# A nanobody on the mixed surface of a HicA-family toxin

## The surface under the binder

The binder covers a patch where a helix, neighbouring strands and adjoining loops of the target meet. Greasy side chains lie in the middle, with lysines, a histidine and small polar residues around them. The target is a HicA-family toxin of a type II toxin-antitoxin system, from Methanosarcinaceae; toxins of this family typically cleave RNA. The binder is a nanobody, a single antibody domain that reaches its target mainly through three loops, CDR1, CDR2 and CDR3.

Target sequence: MRYKCREIEHALKKKGFVEIRSHNHKKFYFQNRSGRFPIKTITSHSNPEYSGILLSQLIHQLHLSPEQFHDLIQCPLSKEKLEEIYVSKFSK

Starting nanobody: QVQLVESGGGLVQPGGRLRLSCAASGFTFTRLLLQWYRQSPGTERELVAAISPSGGKTDYGDSVKGRFTISRDNAKTTVYLEMNSLKPEDTATYYCSALDDDDFYWGRGTQVTVSS

Folding the sequences together gives this model.
């Protein structure tokens, strides 16, 4: 699996992540109307294409399976379905 | 205070070798995904090599595969880049990078120049 950094960032923003830009990198947090979830990932334009262990770390930080991540990027996983996954994982 | 400090850069002839070191301080080193990047003037910074926190997995950029080796020494909190069969195209500033759960961290860089 390979994904461009821009492709990942675009999908995250479309699916409900809020981008916070820092020096030379970006942080993405998931939140909904009820508040912020403990879900954060980091991208850097110094890595224009993600694969291998850097991609695996990014997917791990998102608390997704590789299949769910693929669906997030390719659009079958909607913002609403993503929210359901995270509510299920991070509520009692 | 966290810090990454690269060393071992220099001038070397084509076909030569160098070993870069990056000393990490202030981190929980065993949790870091460690990386080497490089950048020439007028180009984008590019990934050269990465090594998992356990040391069990490594990745390399296509242009350096088979010539460069990344390794880590957890007792010395140091990551290395062994560079063999150096080419003029390898001339760049080389940066050490660390990724933990919170942030990307960067060293100041060390210059490698491969020239006749």
């Amino acid at each position: 699996m390979r994904y461009k950094c821009r492709e990942i960032e675009h999908a995250l923003k479309k699916k409900g992540f809020v981008e916070i830009r820092s020096h030379n990198h970006k942080k993405f947090y998931f939140q909904n109307r009820s508040g912020r979830f403990p879900i954060k990932t980091i991208t850097s334009h110094s890595n224009p294409e993600y694969s291998g262990i850097l991609l695996s770390q990014l997917i791990h930080q998102l608390h997704l399976s590789p299949e769910q991540f693929h669906d997030l990027i390719q659009c079958p996983l909607s913002k609403e379905k993503l929210e359901e996954i995270y509510v299920s994982k991070f509520s009692k | 205070q966290v810090q990454l400090v690269e060393s071992g850069g220099g001038l070397v002839q084509p076909g030569g070798r160098l070993r870069l070191s990056c000393a990490a301080s202030g981190f929980t080193f065993t949790r870091l995904l460690l990386q080497w990047y490089r950048q020439s003037p007028g180009t984008e910074r590019e990934l050269v090599a990465a090594i998992s926190p356990s040391g069990g997995k490594t990745d390399y950029g296509d242009s350096v595969k088979g010539r460069f080796t990344i390794s880590r020494d957890n007792a010395k909190t140091t990551v290395y880049l062994e560079m063999n069969s150096l080419k003029p195209e390898d001339t760049a500033t080389y940066y050490c990078s660390a990724l933990d759960d919170d942030d990307f961290y960067w060293g100041r860089g060390t210059q490698v120049t491969v020239s006749s």

Both chains are numbered sequentially from the first residue shown, so the nanobody numbers follow no antibody scheme. All structures and binding effects described here are computed predictions; none has been measured.

In the starting model, CDR1 and CDR2 cover the target's helix around Ile53, Leu54 and Gln57. CDR3 reaches the strands, where the binder's Asp102 and Asp103 form salt bridges with the target's Lys40 and Lys27, and Phe104 rests on Ile42 and Ser44. Each variant is compared with the incumbent, which it replaces only if it is predicted to be superior.

## CDR2 over the start of the helix

The first variant, Ile51Leu + Asp59Val, changes two CDR2 positions. It is much less likely to bind, by the model, and the starting design remains the incumbent. Asp59 had rested on the target's Gly52, its side chain hydrogen-bonded to the backbone of Ile53; Ile51 touched Ile53 only lightly. The variant has no reliable predicted placement. Valine cannot make the hydrogen bond, which probably matters more than the mild change at 51, though the swaps are not separated.

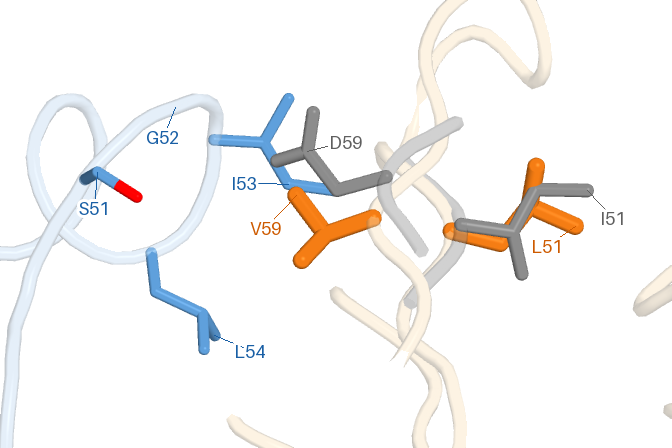
Close-up of Asp59Val and Ile51Leu, with old side chains in gray, new ones in orange and the target's Ser51, Gly52, Ile53 and Leu54 in blue. Only one of the repeated predictions is pictured each time, with dashes for its possible hydrogen bonds; the text goes by what most predictions agree on, which may be fewer bonds.

Lys57Arg + Thr58Ile sits further along CDR2. Its predicted effect is neutral, so the incumbent stays. Arg57 keeps lysine's contact with the target's Ile53, and Ile58 adds a slight touch on the same residue where Thr58 had no steady contact. Like replaces like at 57, which plausibly explains the small effect.

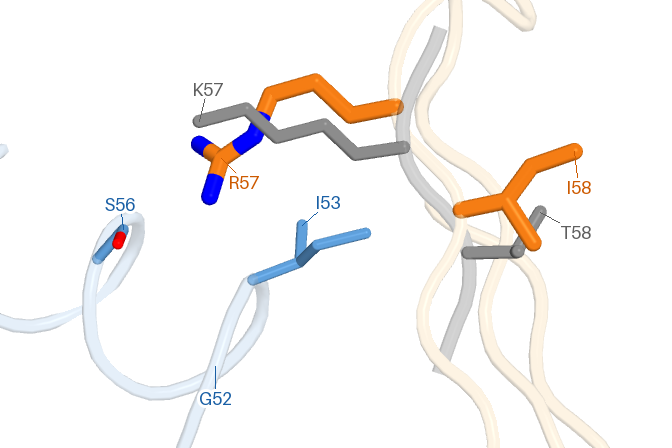
Close-up of Lys57Arg and Thr58Ile beside the target's Gly52, Ile53 and Ser56.

## The CDR3 tip over the strands

Asp103Tyr + Phe104His changes adjacent residues at the CDR3 tip. By the score it is on a par with the incumbent, which is kept. Tyr103 gives up aspartate's hydrogen bond to the target's His25 and salt bridge with Lys27, but lies against both. His104 stays on Ser44 and loses Ile42. Aromatic contact may offset the lost polar ones.

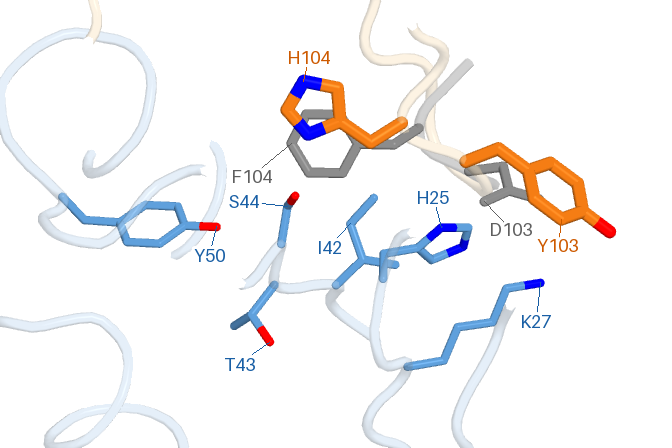
Close-up of Asp103Tyr and Phe104His beside the target's His25, Lys27, Ile42, Thr43, Ser44 and Tyr50.

Asp102Leu + Phe104Thr is predicted to diminish binding severely, and the incumbent stays. Asp102 had paired with the target's Lys40, and Phe104 had covered Ile42 and Ser44. With both replaced, the predicted placement is no longer dependable. Leucine has no charge to offer Lys40 and threonine is much smaller than phenylalanine; either loss could be responsible.

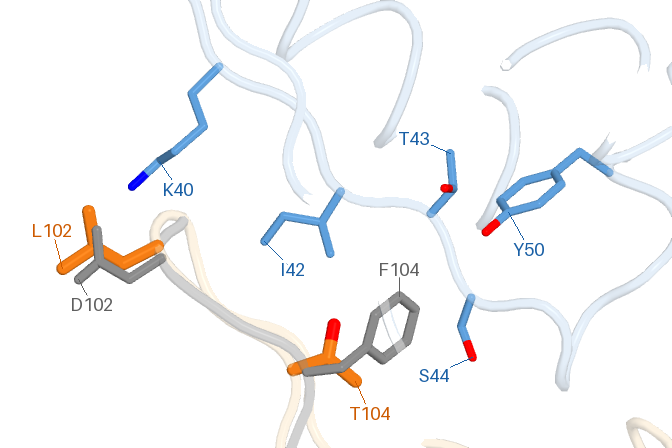
Close-up of Phe104Thr and Asp102Leu, with the variant laid onto the earlier design's pose, beside the target's Lys40, Ile42, Thr43, Ser44 and Tyr50.

## The flanks of CDR2 and CDR3

Ser52Asp + Leu99Asn pairs a CDR2 swap with one at the start of CDR3. The variant is inferior by the score and is not carried forward. Residue 52 brushes the target's Ile53 before and after. Leu99 had lightly touched Ile42, Leu54, Gln57 and Gln61; Asn99 instead hydrogen-bonds to Gln57. Elsewhere, Ala50 loses Ile53 and Arg45 loses Ser46. Putting a polar group near greasy Ile42 and Leu54 may cost more than the new bond returns.

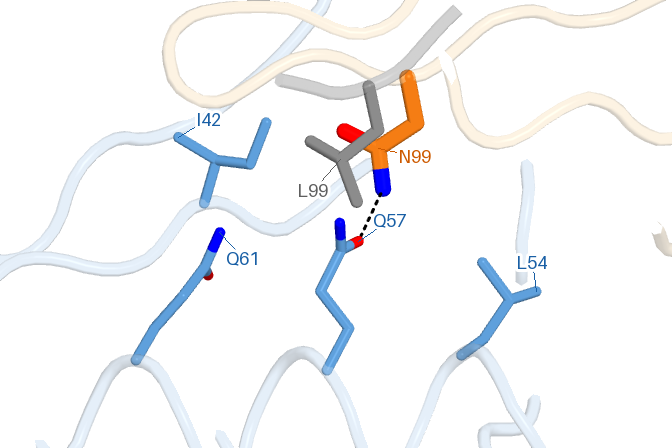
Close-up of Leu99Asn beside the target's Ile42, Leu54, Gln57 and Gln61.

Lys57His + Asp101Gly is less likely to bind, by the model, so the incumbent again remains. His57 only grazes the target's Ile53, where Lys57 had rested firmly. Gly101 trades light side-chain touches on Lys40, Gln57 and Gln61 for a hydrogen bond from its backbone to Gln61. The shorter reach of histidine is one plausible cost, but the glycine's share cannot be told apart.

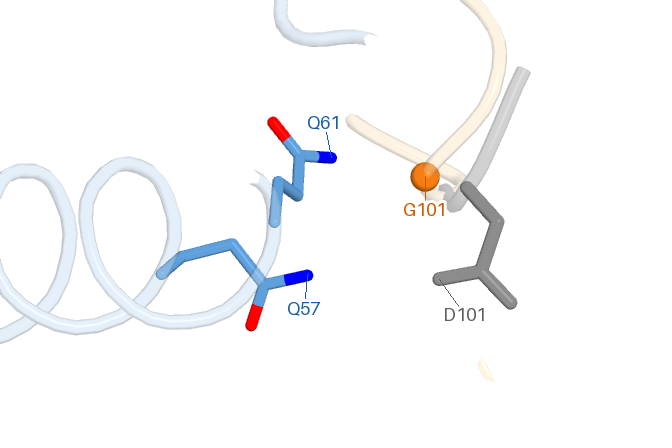
Close-up of Asp101Gly beside the target's Gln57 and Gln61.

## Residues 103 and 104

Lys57Arg + Phe104Trp joins the CDR2 swap seen earlier to a larger aromatic at the CDR3 tip. It is predicted to boost binding and becomes the incumbent. Arg57 stays on the target's Ile53 and adds a hydrogen bond to Ser56. Trp104 keeps Ile42 and Ser44 and also reaches His25, Thr43, Asn47, Tyr50 and Leu54. The wider aromatic surface is a likely source of the gain, although arginine may contribute.

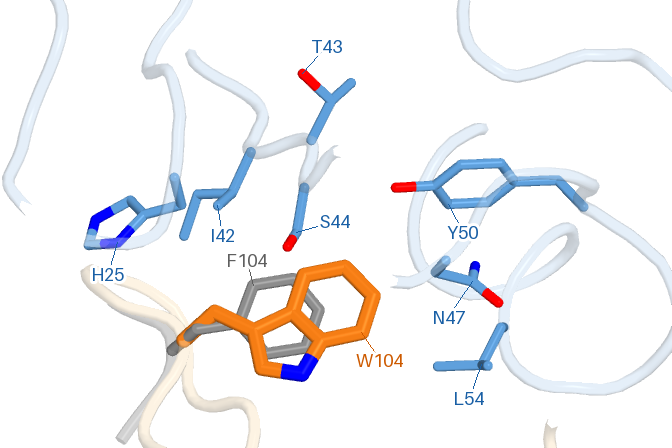
Close-up of Phe104Trp beside the target's His25, Ile42, Thr43, Ser44, Asn47, Tyr50 and Leu54.

Thr58Ile + Asp103Asn, made on that design, is superior by the score and becomes the new incumbent. Ile58 touches the target's Ile53 lightly. Asn103 keeps aspartate's hydrogen bond and close contact with His25 but gives up the salt bridge with Lys27. That salt bridge therefore seems dispensable here; the contacts do not show which swap brings the improvement.

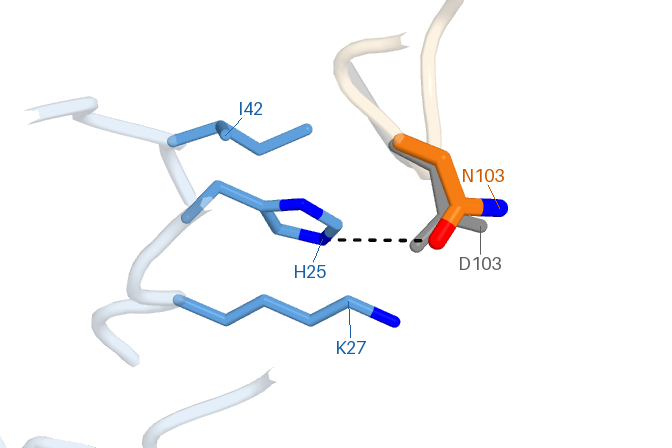
Close-up of Asp103Asn beside the target's His25, Lys27 and Ile42.

## From the base of CDR3 to its tip

Ser52Asn + Leu99Pro returns to the two flanking positions, and the predicted effect is negative; the incumbent holds. Both new residues touch the same target residues as before, and just as lightly. The changes lie elsewhere: Leu47 loses the target's Leu54, Asp59 loses Gly52, and the backbone of Asp102 bonds to His25 instead of Lys27. Proline's rigidity may disturb the loop, but this is only a guess.

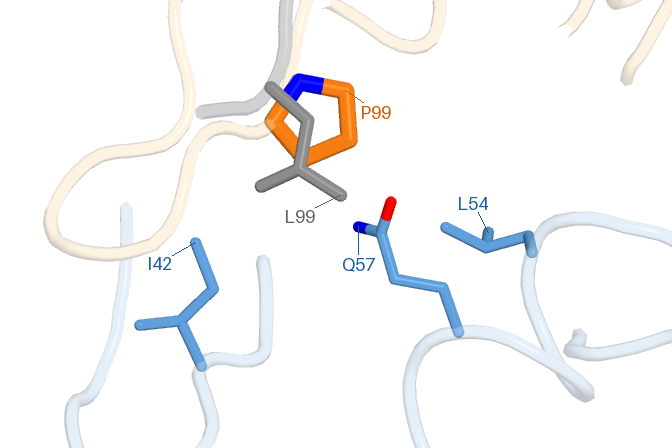
Close-up of Leu99Pro beside the target's Ile42, Leu54 and Gln57.

Asn103Asp + Trp104Glu is far less likely to bind, by the model, and is dropped. Trp104's broad contact, from the target's His25 across Ile42 to Leu54, disappears along with any trustworthy placement. Since Asp103 sat beside Trp104 in an earlier incumbent, suspicion falls on Glu104, which sets a charge where a large aromatic had covered greasy residues.

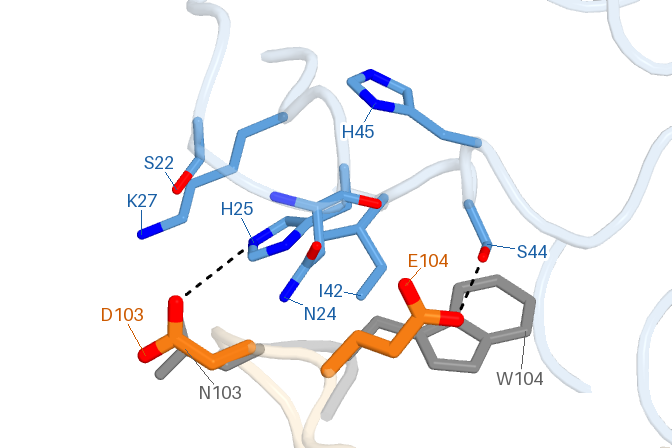
Close-up of Trp104Glu and Asn103Asp beside the target's Ser22, Asn24, His25, Lys27, Ile42, Ser44 and His45.

## The central floor of the interface

Gln35Arg + Asp59Arg places arginine in both CDR1 and CDR2. The variant is predicted to diminish binding drastically, leaving the incumbent in place. Gln35 had rested on the target's Leu54; Asp59 had touched Gly52 and Ile53 and hydrogen-bonded to the latter's backbone. No firm placement survives. Two bulky positive side chains probably fit poorly in these close contacts, but the result does not divide the blame.

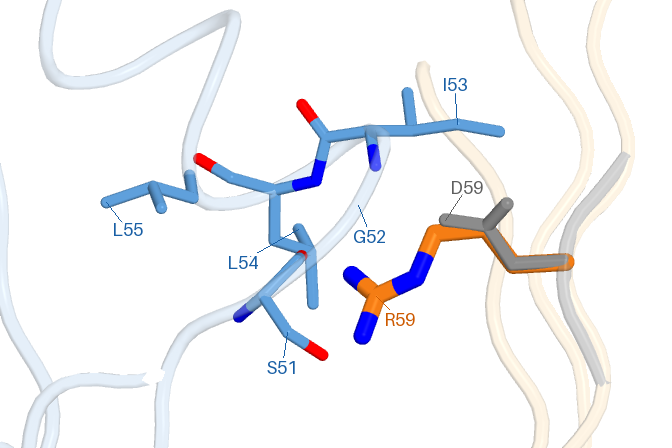
Close-up of Asp59Arg, with the variant laid onto the earlier design's pose, beside the target's Ser51, Gly52, Ile53, Leu54 and Leu55.

Leu33Ile + Asp102Phe, in CDR1 and CDR3, makes next to no difference by the score, so the incumbent stays. Ile33 keeps the target's Ile53 and Gln57 but loses Leu54. Phe102 retains the backbone hydrogen bond to Lys27 and lies against Lys40 instead of pairing with its charge. That contact may compensate for the missing salt bridge.

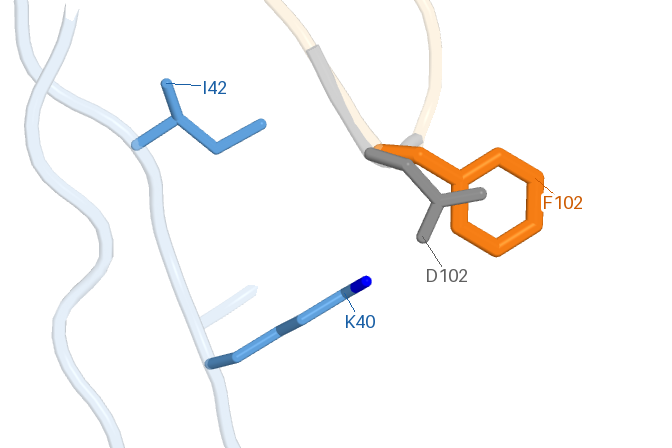
Close-up of Asp102Phe beside the target's Lys40 and Ile42.

## CDR3 between helix and strands

Asp101Ile + Trp104Tyr is inferior by a wide margin, by the score, and is set aside. Tyr104 still lies on the target's His25, Ile42 and Ser44, but no longer reaches Thr43, Asn47, Tyr50 or Leu54. Ile101 makes much the same faint contacts as Asp101. Tyrosine is smaller than tryptophan, which fits the lost reach, though Ile101 may share the cost.

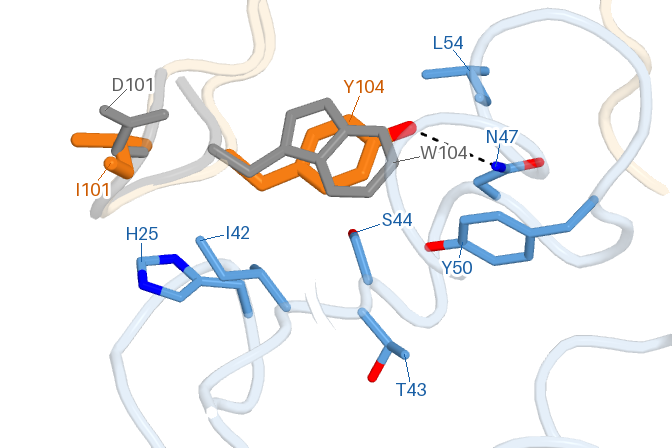
Close-up of Trp104Tyr and Asp101Ile beside the target's His25, Ile42, Thr43, Ser44, Asn47, Tyr50 and Leu54.

With Asp101Ile + Asn103Leu, binding is again predicted to weaken, though less severely, and the incumbent remains. Leu103 only skims the target's His25, Lys27 and Ile42, without asparagine's hydrogen bond to His25. The backbone of Ile101 gains a bond to Gln61, while Leu33 loses Gln57. A greasy side chain cannot replace the polar link to His25, a plausible part of the loss.

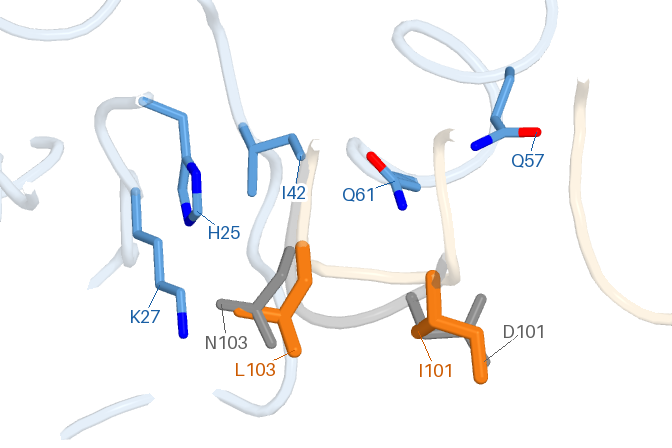
Close-up of Asn103Leu and Asp101Ile beside the target's His25, Lys27, Ile42, Gln57 and Gln61.

## CDR1 and the CDR2 turn

Leu33Ile + Gly56Arg combines the earlier CDR1 swap with one in CDR2. The predicted effect is positive, and this variant becomes the incumbent. Ile33 rests on the target's Ile53 and Gln57 without Leu54. Neither Gly56 nor Arg56 has a steady target contact. The backbone of Asp101 gains a hydrogen bond to Gln61, while Asp59 loses Gly52. These modest shifts do not clearly explain the improvement or assign it to either swap.

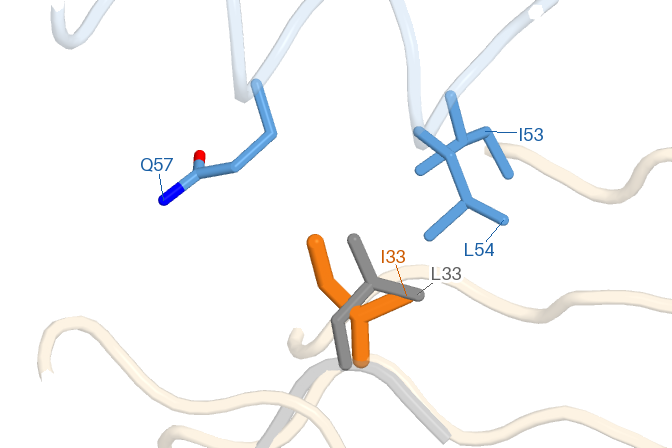
Close-up of Leu33Ile beside the target's Ile53, Leu54 and Gln57.

## The CDR3 tip and its polar neighbours

Asp100Met + Asn103Lys is much less likely to bind, by the model, and the incumbent is retained. Met100 loses a faint touch on the target's Ile42. Lys103 still lies on His25 but without the hydrogen bond, and the backbone bonds from Asp102 to Lys27 and from Trp104 to His25 vanish too. A positive charge near the target's Lys27 is probably unwelcome.

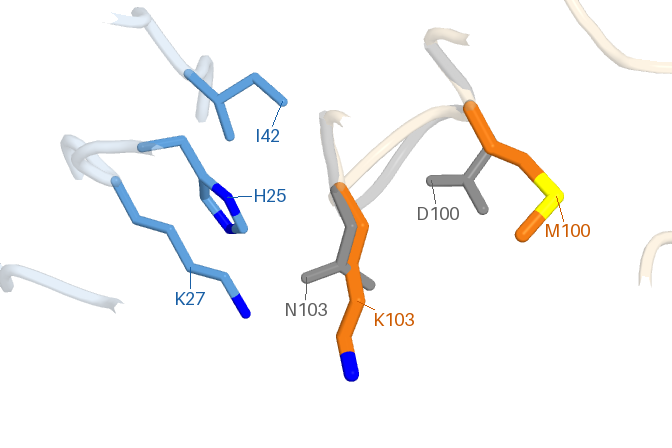
Close-up of Asn103Lys and Asp100Met beside the target's His25, Lys27 and Ile42.

Ile58Thr + Trp104Met has a negative predicted effect and is not adopted. Thr58 touches the target's Ile53 as lightly as Ile58 did. Met104 keeps only His25 and Ser44 from tryptophan's broad footprint, and Asn103 turns its hydrogen bond from His25 to Lys27. The loss of aromatic surface is the likelier cause, since Thr58 was present in an earlier incumbent.

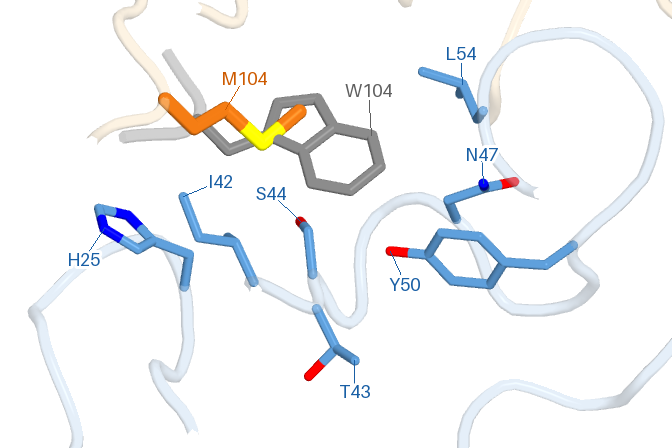
Close-up of Trp104Met beside the target's His25, Ile42, Thr43, Ser44, Asn47, Tyr50 and Leu54.

Asn103Gln + Trp104Ile is strongly disfavoured by the score, and the incumbent stands. Gln103 barely grazes the target's His25, Lys27 and Ile42 and loses the hydrogen bond to His25. Ile104 retains only His25 and Ile42. Asp102 gains a salt bridge with Lys27, evidently too little to compensate. Isoleucine is greasy but much smaller than tryptophan, a likely part of the deficit.

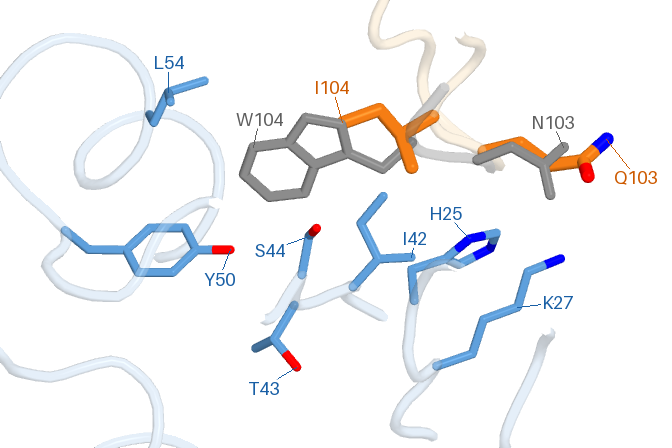
Close-up of Trp104Ile and Asn103Gln beside the target's His25, Lys27, Ile42, Thr43, Ser44, Tyr50 and Leu54.

## CDR1 beside the lysine contact

Ile33Val + Asp102His is predicted to diminish binding sharply, so the incumbent is unchanged. Ile33 had rested on the target's Ile53 and Gln57, while Asp102 had paired with Lys40 and bonded to Lys27 through its backbone. The variant has no settled placement. Histidine lacks aspartate's negative charge and valine is smaller than isoleucine; both may contribute.

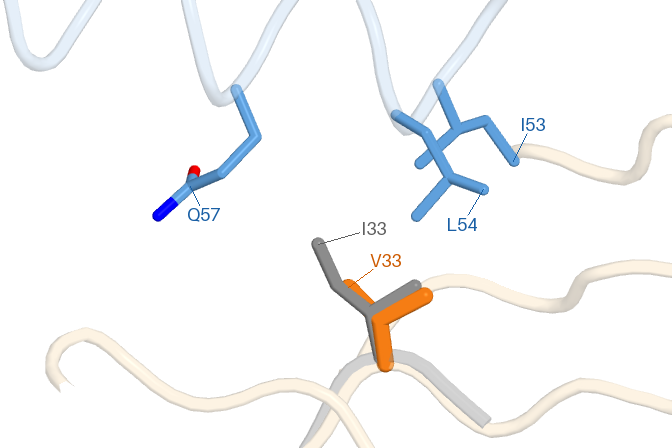
Close-up of Ile33Val, with the variant laid onto the earlier design's pose, beside the target's Ile53, Leu54 and Gln57.

## The assembled interface

The best design is the incumbent formed by Leu33Ile + Gly56Arg. Relative to the start it also carries Lys57Arg, Thr58Ile, Asp103Asn and Phe104Trp. By the model, it is far more likely to bind than the starting nanobody, and its predicted placement is confident.

Final nanobody: QVQLVESGGGLVQPGGRLRLSCAASGFTFTRLILQWYRQSPGTERELVAAISPSGRRIDYGDSVKGRFTISRDNAKTTVYLEMNSLKPEDTATYYCSALDDDNWYWGRGTQVTVSS

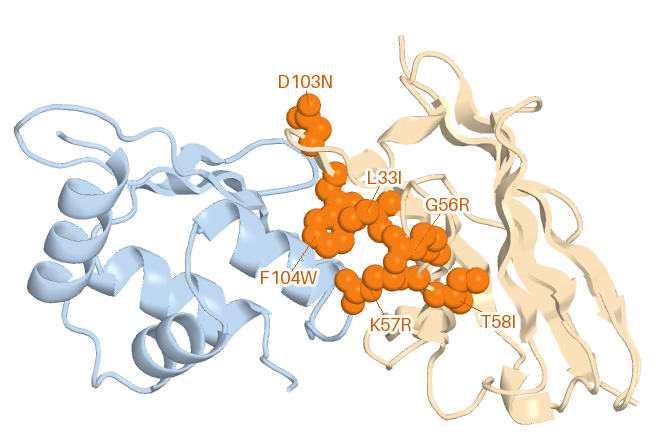
The whole final complex, with the target in pale blue, the binder in pale orange and the side chains that differ from the start as orange spheres.

## What this target wants from a binder

The predictions favor a large aromatic at binder position 104, above all tryptophan, spread over the target's His25, Ile42, Tyr50 and Leu54. Every smaller or charged replacement for Trp104 scores worse, though always alongside another swap. Next to it, position 103 suits a compact polar side chain that can hydrogen-bond to His25. Asparagine serves best in the designs tried; leucine, lysine and glutamine all appear in weaker variants.

At 102, aspartate suits the target's Lys40. Phenylalanine is tolerated in one pair, so the charge may not be essential, but leucine and histidine both occur in heavy predicted losses. Asp59 is best left alone: its hydrogen bond to the backbone of Ile53 is missing from both variants that replace it, and both fare very badly.

Over the helix, position 33 favors a greasy side chain, with isoleucine at least acceptable, and position 57 a long, positive one that rests on Ile53. Gln35, Ser52, Leu99 and Asp101 gain nothing from the swaps tried, although none was tested alone. The benefits of Arg56 and Ile58 also remain unseparated from their partners. The predictions therefore favor keeping the broad aromatic contact and its polar neighbours together, and avoiding charge at 104 or extra positive charge at 35, 59 and 103.